Sequence variants of an antibody against a nucleotidyltransferase domain protein

Our starting design is an antibody Fv whose loops sit across a patch of helices and loops on a polymerase beta nucleotidyltransferase domain-containing protein from Bacillota. All the structures and changes in binding that follow are computed, and none is measured.

Here is the target: MTSNFISVETIMEKITPIFEKYPINKAILFGSYAKGDATINSDVDLYIDTNGKLRGLDFVGLLEILVNTLEMDIDLIDKSHIEQDSLIMQEIENGGMVIYEKSKDYSKDN

And here is the starting design: VH: QVQLQESGPGLVKPSQTLSLTCSFSGFSLSDSVSLLGWIRQPSGKGLEWLAHILSDRIIHYNPSLKSRLTISKDTSKNQVSLKITSVTAADTAVYFCAHMDTIGGKSTYWGQGTLVTVSS VL: DIQMTQSTSSLSASVGDRVTITCRASQSIDGLLNWYQQKPGKAVKLLIYYADNLQSGVPSRFSGSGSGTDYTLTISSLQQEDFATYFCQQTETLPLTFGQGTKLEIK

Residues are numbered sequentially along each chain, without an antibody numbering scheme. The first heavy-chain loop meets target I18, K21 and Y22, with a salt bridge from heavy-chain D31 to K21. The second lies along the target helix carrying E64, I65 and N68, and the third reaches between target Y22 and D58. The light chain covers the target from K53 to D58, where light-chain Y50 hydrogen bonds to the backbone and to D58. This design is our first running best.

We begin with heavy-chain S32P plus light-chain L32V+T91M, which together are likely beneficial for binding the target. In the third light-chain loop, T91 only grazes target L57, whereas M91 lies against L57 and D58 and forms a main-chain hydrogen bond with L57. Light-chain position 32 moves its contact from target R55 to G56, and heavy-chain P32, like the serine, makes only faint contact. Elsewhere, heavy-chain I103 gains target L54, while heavy-chain G104 loses its bond to target D58 and light-chain Y50 its bond to target K53. Better burial of the nonpolar L57 may help, but we cannot credit any one mutation. All three go forward.

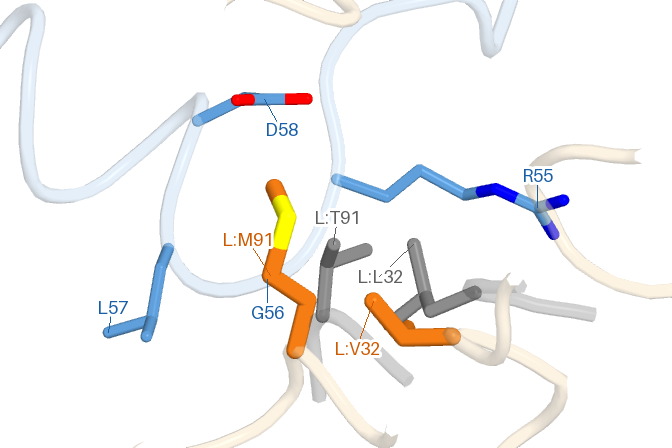
Light-chain L32V+T91M beside target R55, G56, L57 and D58, with old side chains in gray, new ones in orange and target residues in blue. These views use one predicted model apiece and draw its polar contacts as dashes; the text follows the consensus of the predictions, so the two can differ.

The predicted affinity conferred by heavy-chain I103V roughly equals that of the running best. Isoleucine in this third-loop position touches target Y22, P23, L54 and D58, while the shorter valine keeps only Y22. The extra reach apparently adds little, and the running best stays.

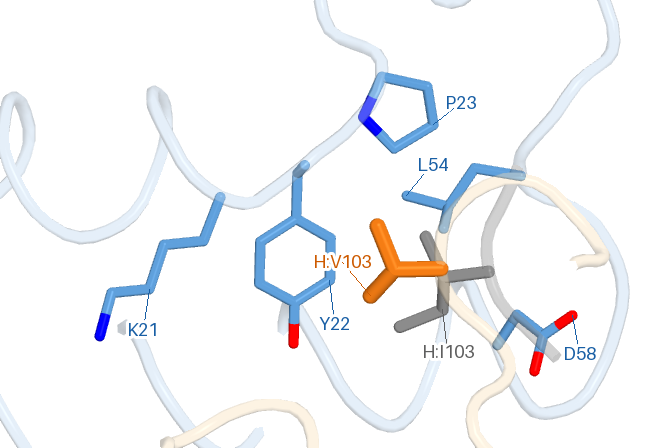
Heavy-chain I103V with target Y22, P23, L54 and D58.

Following heavy-chain D31I+L54R+I58L, the target is expected to be bound about as well as by the running best. Heavy-chain I31 rests against target K21, which the aspartate now only brushes. In the second loop, heavy-chain R54 keeps target I65 but gives up G61, and heavy-chain L58 covers target E64, I65 and N68 just as isoleucine does. Packing is broadly preserved, which may explain the tie. We keep none of these.

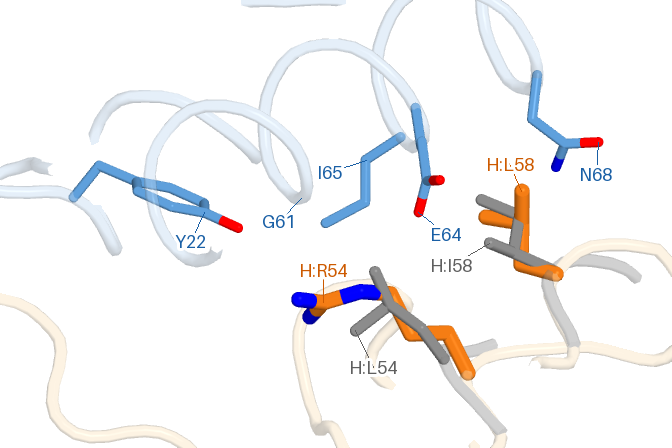
Heavy-chain L54R+I58L with target G61, E64, I65 and N68.

The model suggests that light-chain Y50I leaves affinity far lower than before. This second-loop tyrosine lies against target K53 and R55 and hydrogen bonds to the R55 backbone and to D58. The variant cannot be placed reliably on the target. Isoleucine has neither a flat ring nor a hydroxyl, so it plausibly cannot do the same work. The tyrosine stays.

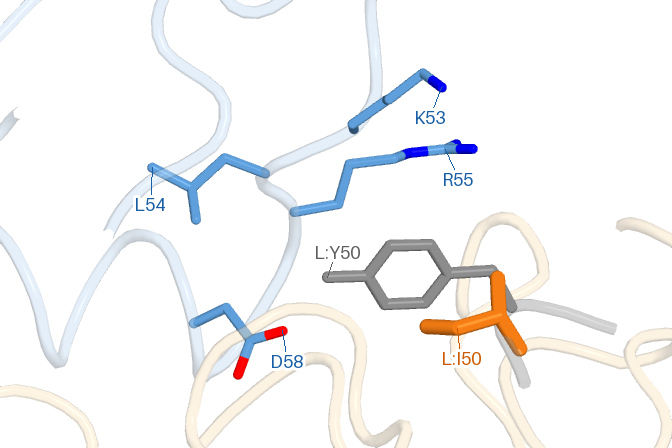
Light-chain Y50I with target K53, L54, R55 and D58.

Heavy-chain P32V is likely neutral for binding, relative to the running best. The proline skims target I18 and I65, and the valine skims K21. Neither engages the surface closely, so there seems little to gain or lose, and we retain proline.

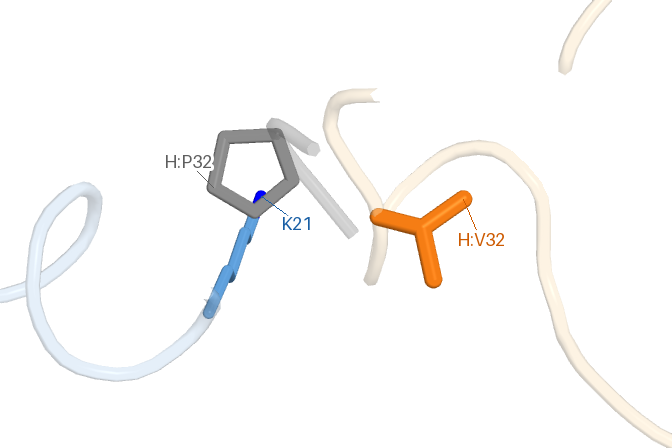
Heavy-chain P32V near target K21, with the old binder laid onto the new pose.

The computed affinity conferred by heavy-chain L54K+I58T+T102E about matches that of the running best. Where leucine simply packs, heavy-chain K54 adds a salt bridge to target E64 and a hydrogen bond to the G61 backbone. Heavy-chain T58 trades packing for a hydrogen bond to target N68. Heavy-chain position 102 switches its hydrogen bond from target D58 to Y22, but brings a negative charge near E64. That repulsion, along with lost nonpolar contacts to target L54, L57 and I65, may cancel the polar gains. The running best is unchanged.

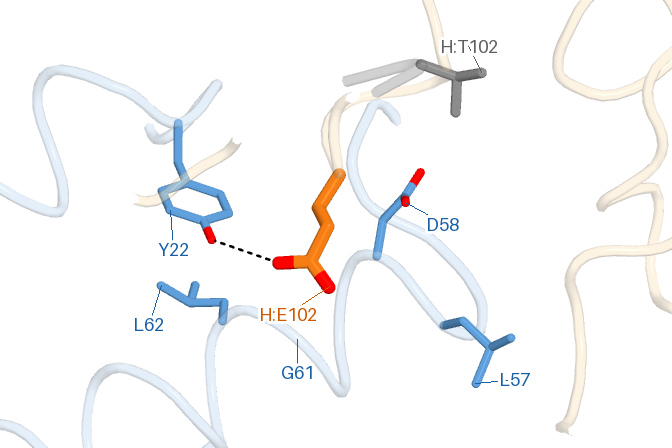
Heavy-chain T102E with target Y22, D58 and G61, with the old binder laid onto the new pose.

Following light-chain M91L+E92W+L96W, the target is predicted to be bound far worse than by the running best. Beforehand, light-chain M91 and L96 both contact target L57, with light-chain E92 at the fringe. Afterwards there is no dependable pose to inspect. Two tryptophans may crowd this loop, although the loss of methionine could also matter. We discard the set.

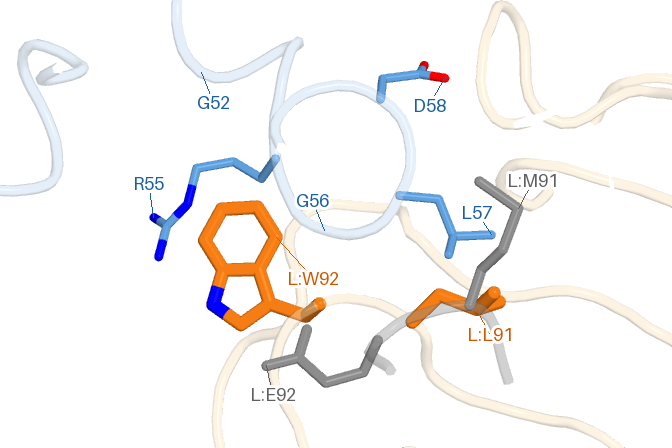
Light-chain M91L+E92W with target R55, G56, L57 and D58.

The model suggests that heavy-chain I58Y+T102N plus light-chain L94V leaves affinity lower than before. Heavy-chain Y58 meets target V60, G61 and E64 in place of E64, I65 and N68. The pose shifts, and heavy-chain H60 loses its hydrogen bond to target E64. Heavy-chain N102 lacks the threonine's bond to target D58, and light-chain V94 scarcely reaches target L57. Perhaps the bulky ring displaces the antibody, but this step cannot separate the causes, and nothing carries forward.

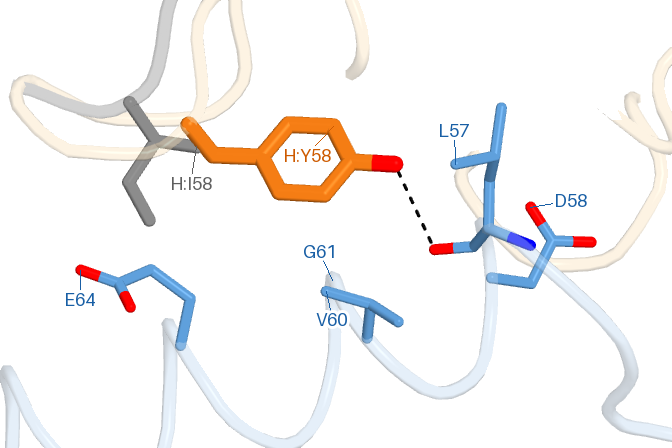
Heavy-chain I58Y with target V60, G61 and E64, with the old binder laid onto the new pose.

Heavy-chain D31G is likely very detrimental to binding. The aspartate makes only glancing contact with target K21 in the running best, yet the glycine variant has no trustworthy placement, so the contacts do not explain the drop. Recall that isoleucine is tolerated here alongside other mutations. Glycine may therefore hurt by loosening the loop more than by removing a charge. We keep the aspartate.

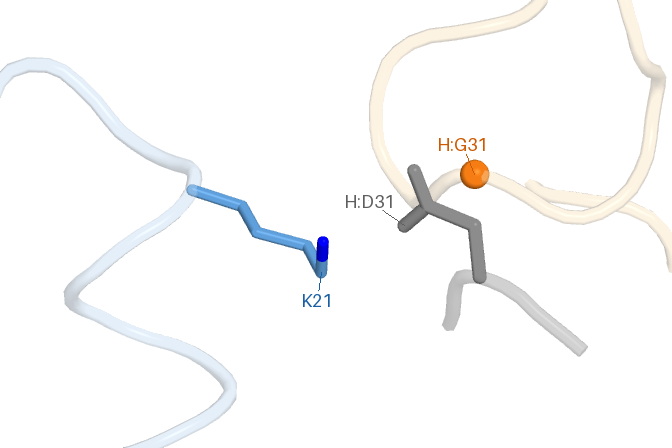
Heavy-chain D31G beside target K21.

The modelled affinity conferred by heavy-chain D31N+I58V+T102D trails that of the running best by a wide margin. Again the pose is uncertain. The valine shortens a side chain lying on target E64, I65 and N68, and the new aspartate replaces a threonine bonded to target D58. Repulsion between those acids is conceivable, but glutamate is tolerated there in another combination, so the cause remains open. All three are dropped.

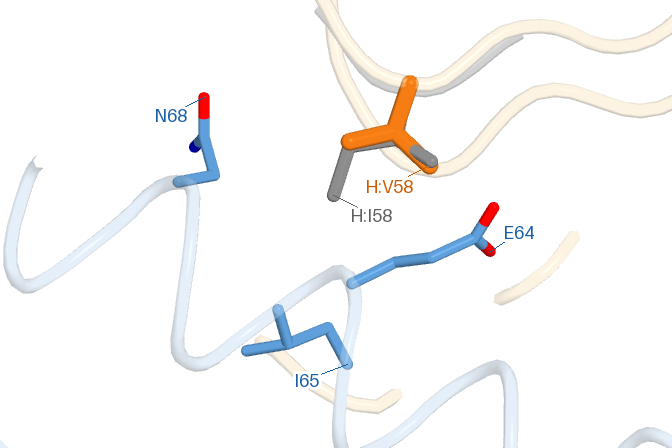
Heavy-chain I58V with target E64, I65 and N68, with the variant laid onto the earlier design's pose.

Following light-chain Y50E, the target is expected to be bound much less well than by the running best. No reliable pose emerges. You might expect an acid to suit target K53 and R55, but the tyrosine also bonds to target D58, which glutamate would repel. Taken with the isoleucine result, this suggests that the site needs the tyrosine's blend of packing and hydrogen bonding, and it stays.

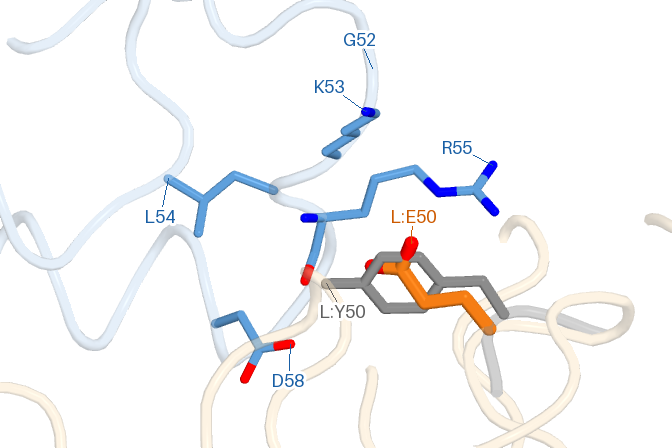
Light-chain Y50E with target K53, R55 and D58, with the variant laid onto the earlier design's pose.

The model suggests that heavy-chain R57V leaves affinity far higher than before. In the second loop, the arginine hardly meets target N68, while the valine settles against it. Heavy-chain S55 gains target I65, and heavy-chain P32 gains target K21 and a backbone hydrogen bond to Y22. Some contacts go, including the bond from heavy-chain T102 to target D58. One reading is that a compact, uncharged side chain lets the first two heavy-chain loops seat more closely. This becomes the running best.

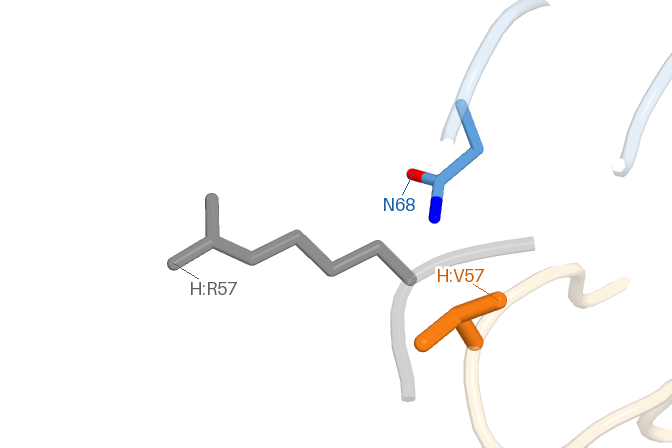
Heavy-chain R57V beside target N68.

Relative to that design, heavy-chain I58K is likely detrimental to binding. Both side chains lie against target E64, and the lysine forms no salt bridge despite its opposite charge. Heavy-chain L54 and V57 gain contact with the helix while heavy-chain S55 loses it, which offers no clear explanation. We keep isoleucine.

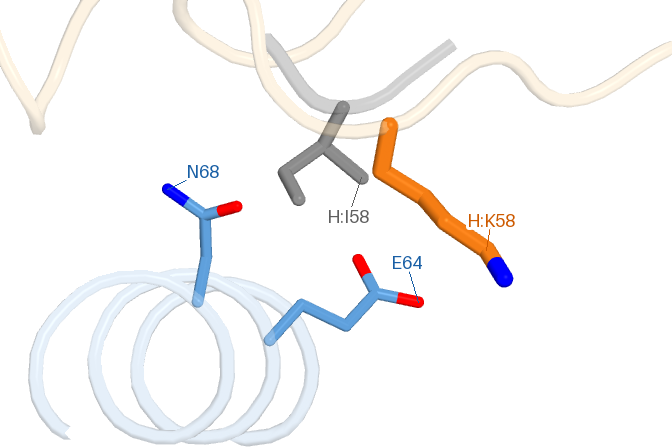
Heavy-chain I58K with target E64 and N68.

The predicted affinity conferred by light-chain G31E+Y50M+T93V falls far behind that of the running best. Light-chain E31 gains a salt bridge to target R55, which the glycine only skirts, and light-chain position 93 has no lasting contact either way. Light-chain M50 gives up the tyrosine's packing and hydrogen bonds, and light-chain V32 loses target G56. Given the earlier single mutations, removing the tyrosine is the likeliest cause. The set is left behind.

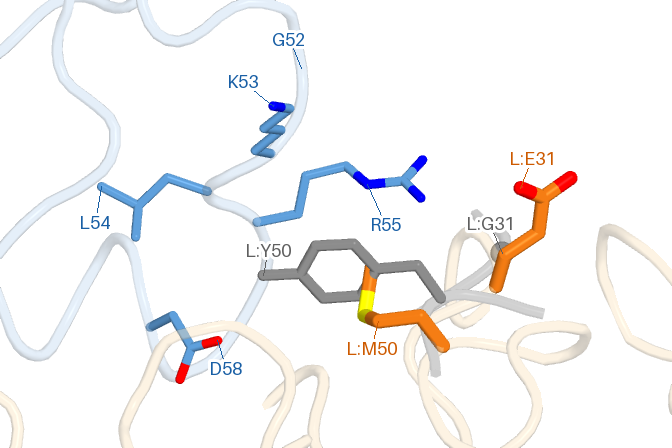
Light-chain G31E+Y50M with target K53, R55 and D58.

Following heavy-chain D31P plus light-chain L94V+L96I, the target is predicted to be bound far more weakly than by the running best. By now heavy-chain D31 has its salt bridge to target K21 again, and proline abolishes it. Next door, heavy-chain P32 loses target I18 and its bond to Y22, and heavy-chain V33 loses target K21. Both light-chain replacements still contact target L57, so suspicion falls on a distorted first heavy-chain loop, though proline is not tested alone. We take none of them.

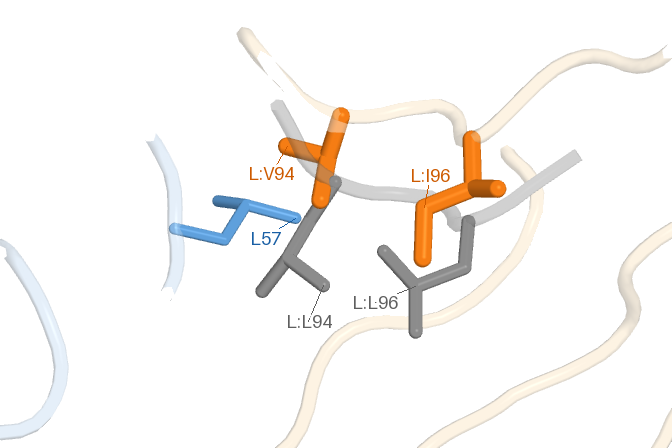
Light-chain L94V+L96I beside target L57.

The model suggests that light-chain L96V leaves affinity higher than before. The shorter side chain draws back from target L57, while light-chain M91 gains packing against that same residue. Trimming one side chain may give its neighbour room to fit. We carry this mutation forward.

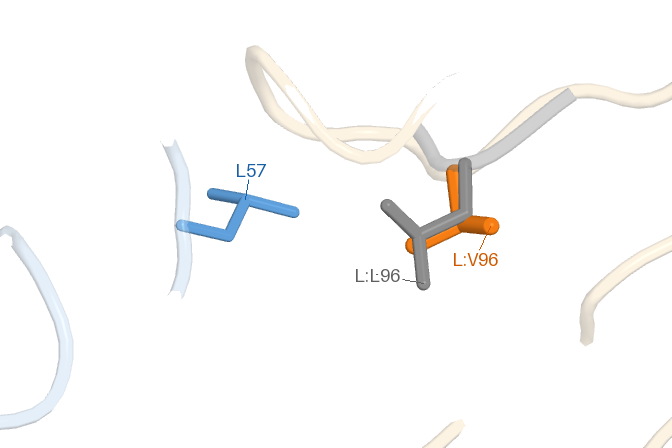
Light-chain L96V beside target L57.

That gives us the best design overall, with heavy-chain S32P+R57V and light-chain L32V+T91M+L96V. It is predicted to bind far better than the start, and its interface is modelled with confidence.

Here is its sequence: VH: QVQLQESGPGLVKPSQTLSLTCSFSGFSLSDPVSLLGWIRQPSGKGLEWLAHILSDVIIHYNPSLKSRLTISKDTSKNQVSLKITSVTAADTAVYFCAHMDTIGGKSTYWGQGTLVTVSS VL: DIQMTQSTSSLSASVGDRVTITCRASQSIDGVLNWYQQKPGKAVKLLIYYADNLQSGVPSRFSGSGSGTDYTLTISSLQQEDFATYFCQQMETLPVTFGQGTKLEIK

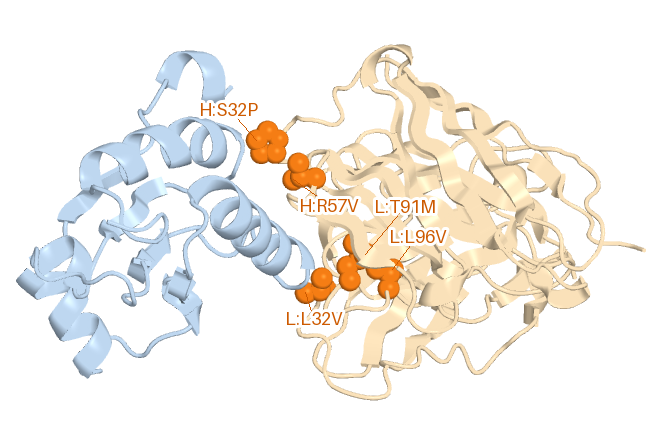
The whole final complex, with the target in pale blue, the antibody in pale orange and the side chains that differ from the start as orange spheres.

So what does this target want? On the light-chain side, the predictions favor tyrosine at position 50, lying on target K53 and R55 and bonding to the R55 backbone and D58. Around target L57 they favor nonpolar side chains of moderate size, namely light-chain M91, L94 and V96, with light-chain V32 nearby on target R55 and G56.

On the heavy-chain side, they favor D31, P32 and V33, which give target K21 an acidic partner and cover I18 and Y22. Along the target helix from G61 to N68, they favor a compact valine over arginine at heavy-chain 57, alongside aliphatic residues at 54 and 58 and a histidine at 60 bonding to target E64. Heavy-chain T102, I103 and G104 span target Y22 and D58, with some latitude at heavy-chain 102 and 103, as at 54.

The predictions argue against replacing light-chain Y50, against glycine at heavy-chain 31 and against lysine at heavy-chain 58. Less certainly, because these come in combinations, they disfavor proline at heavy-chain 31, tyrosine at heavy-chain 58 and tryptophans in the third light-chain loop.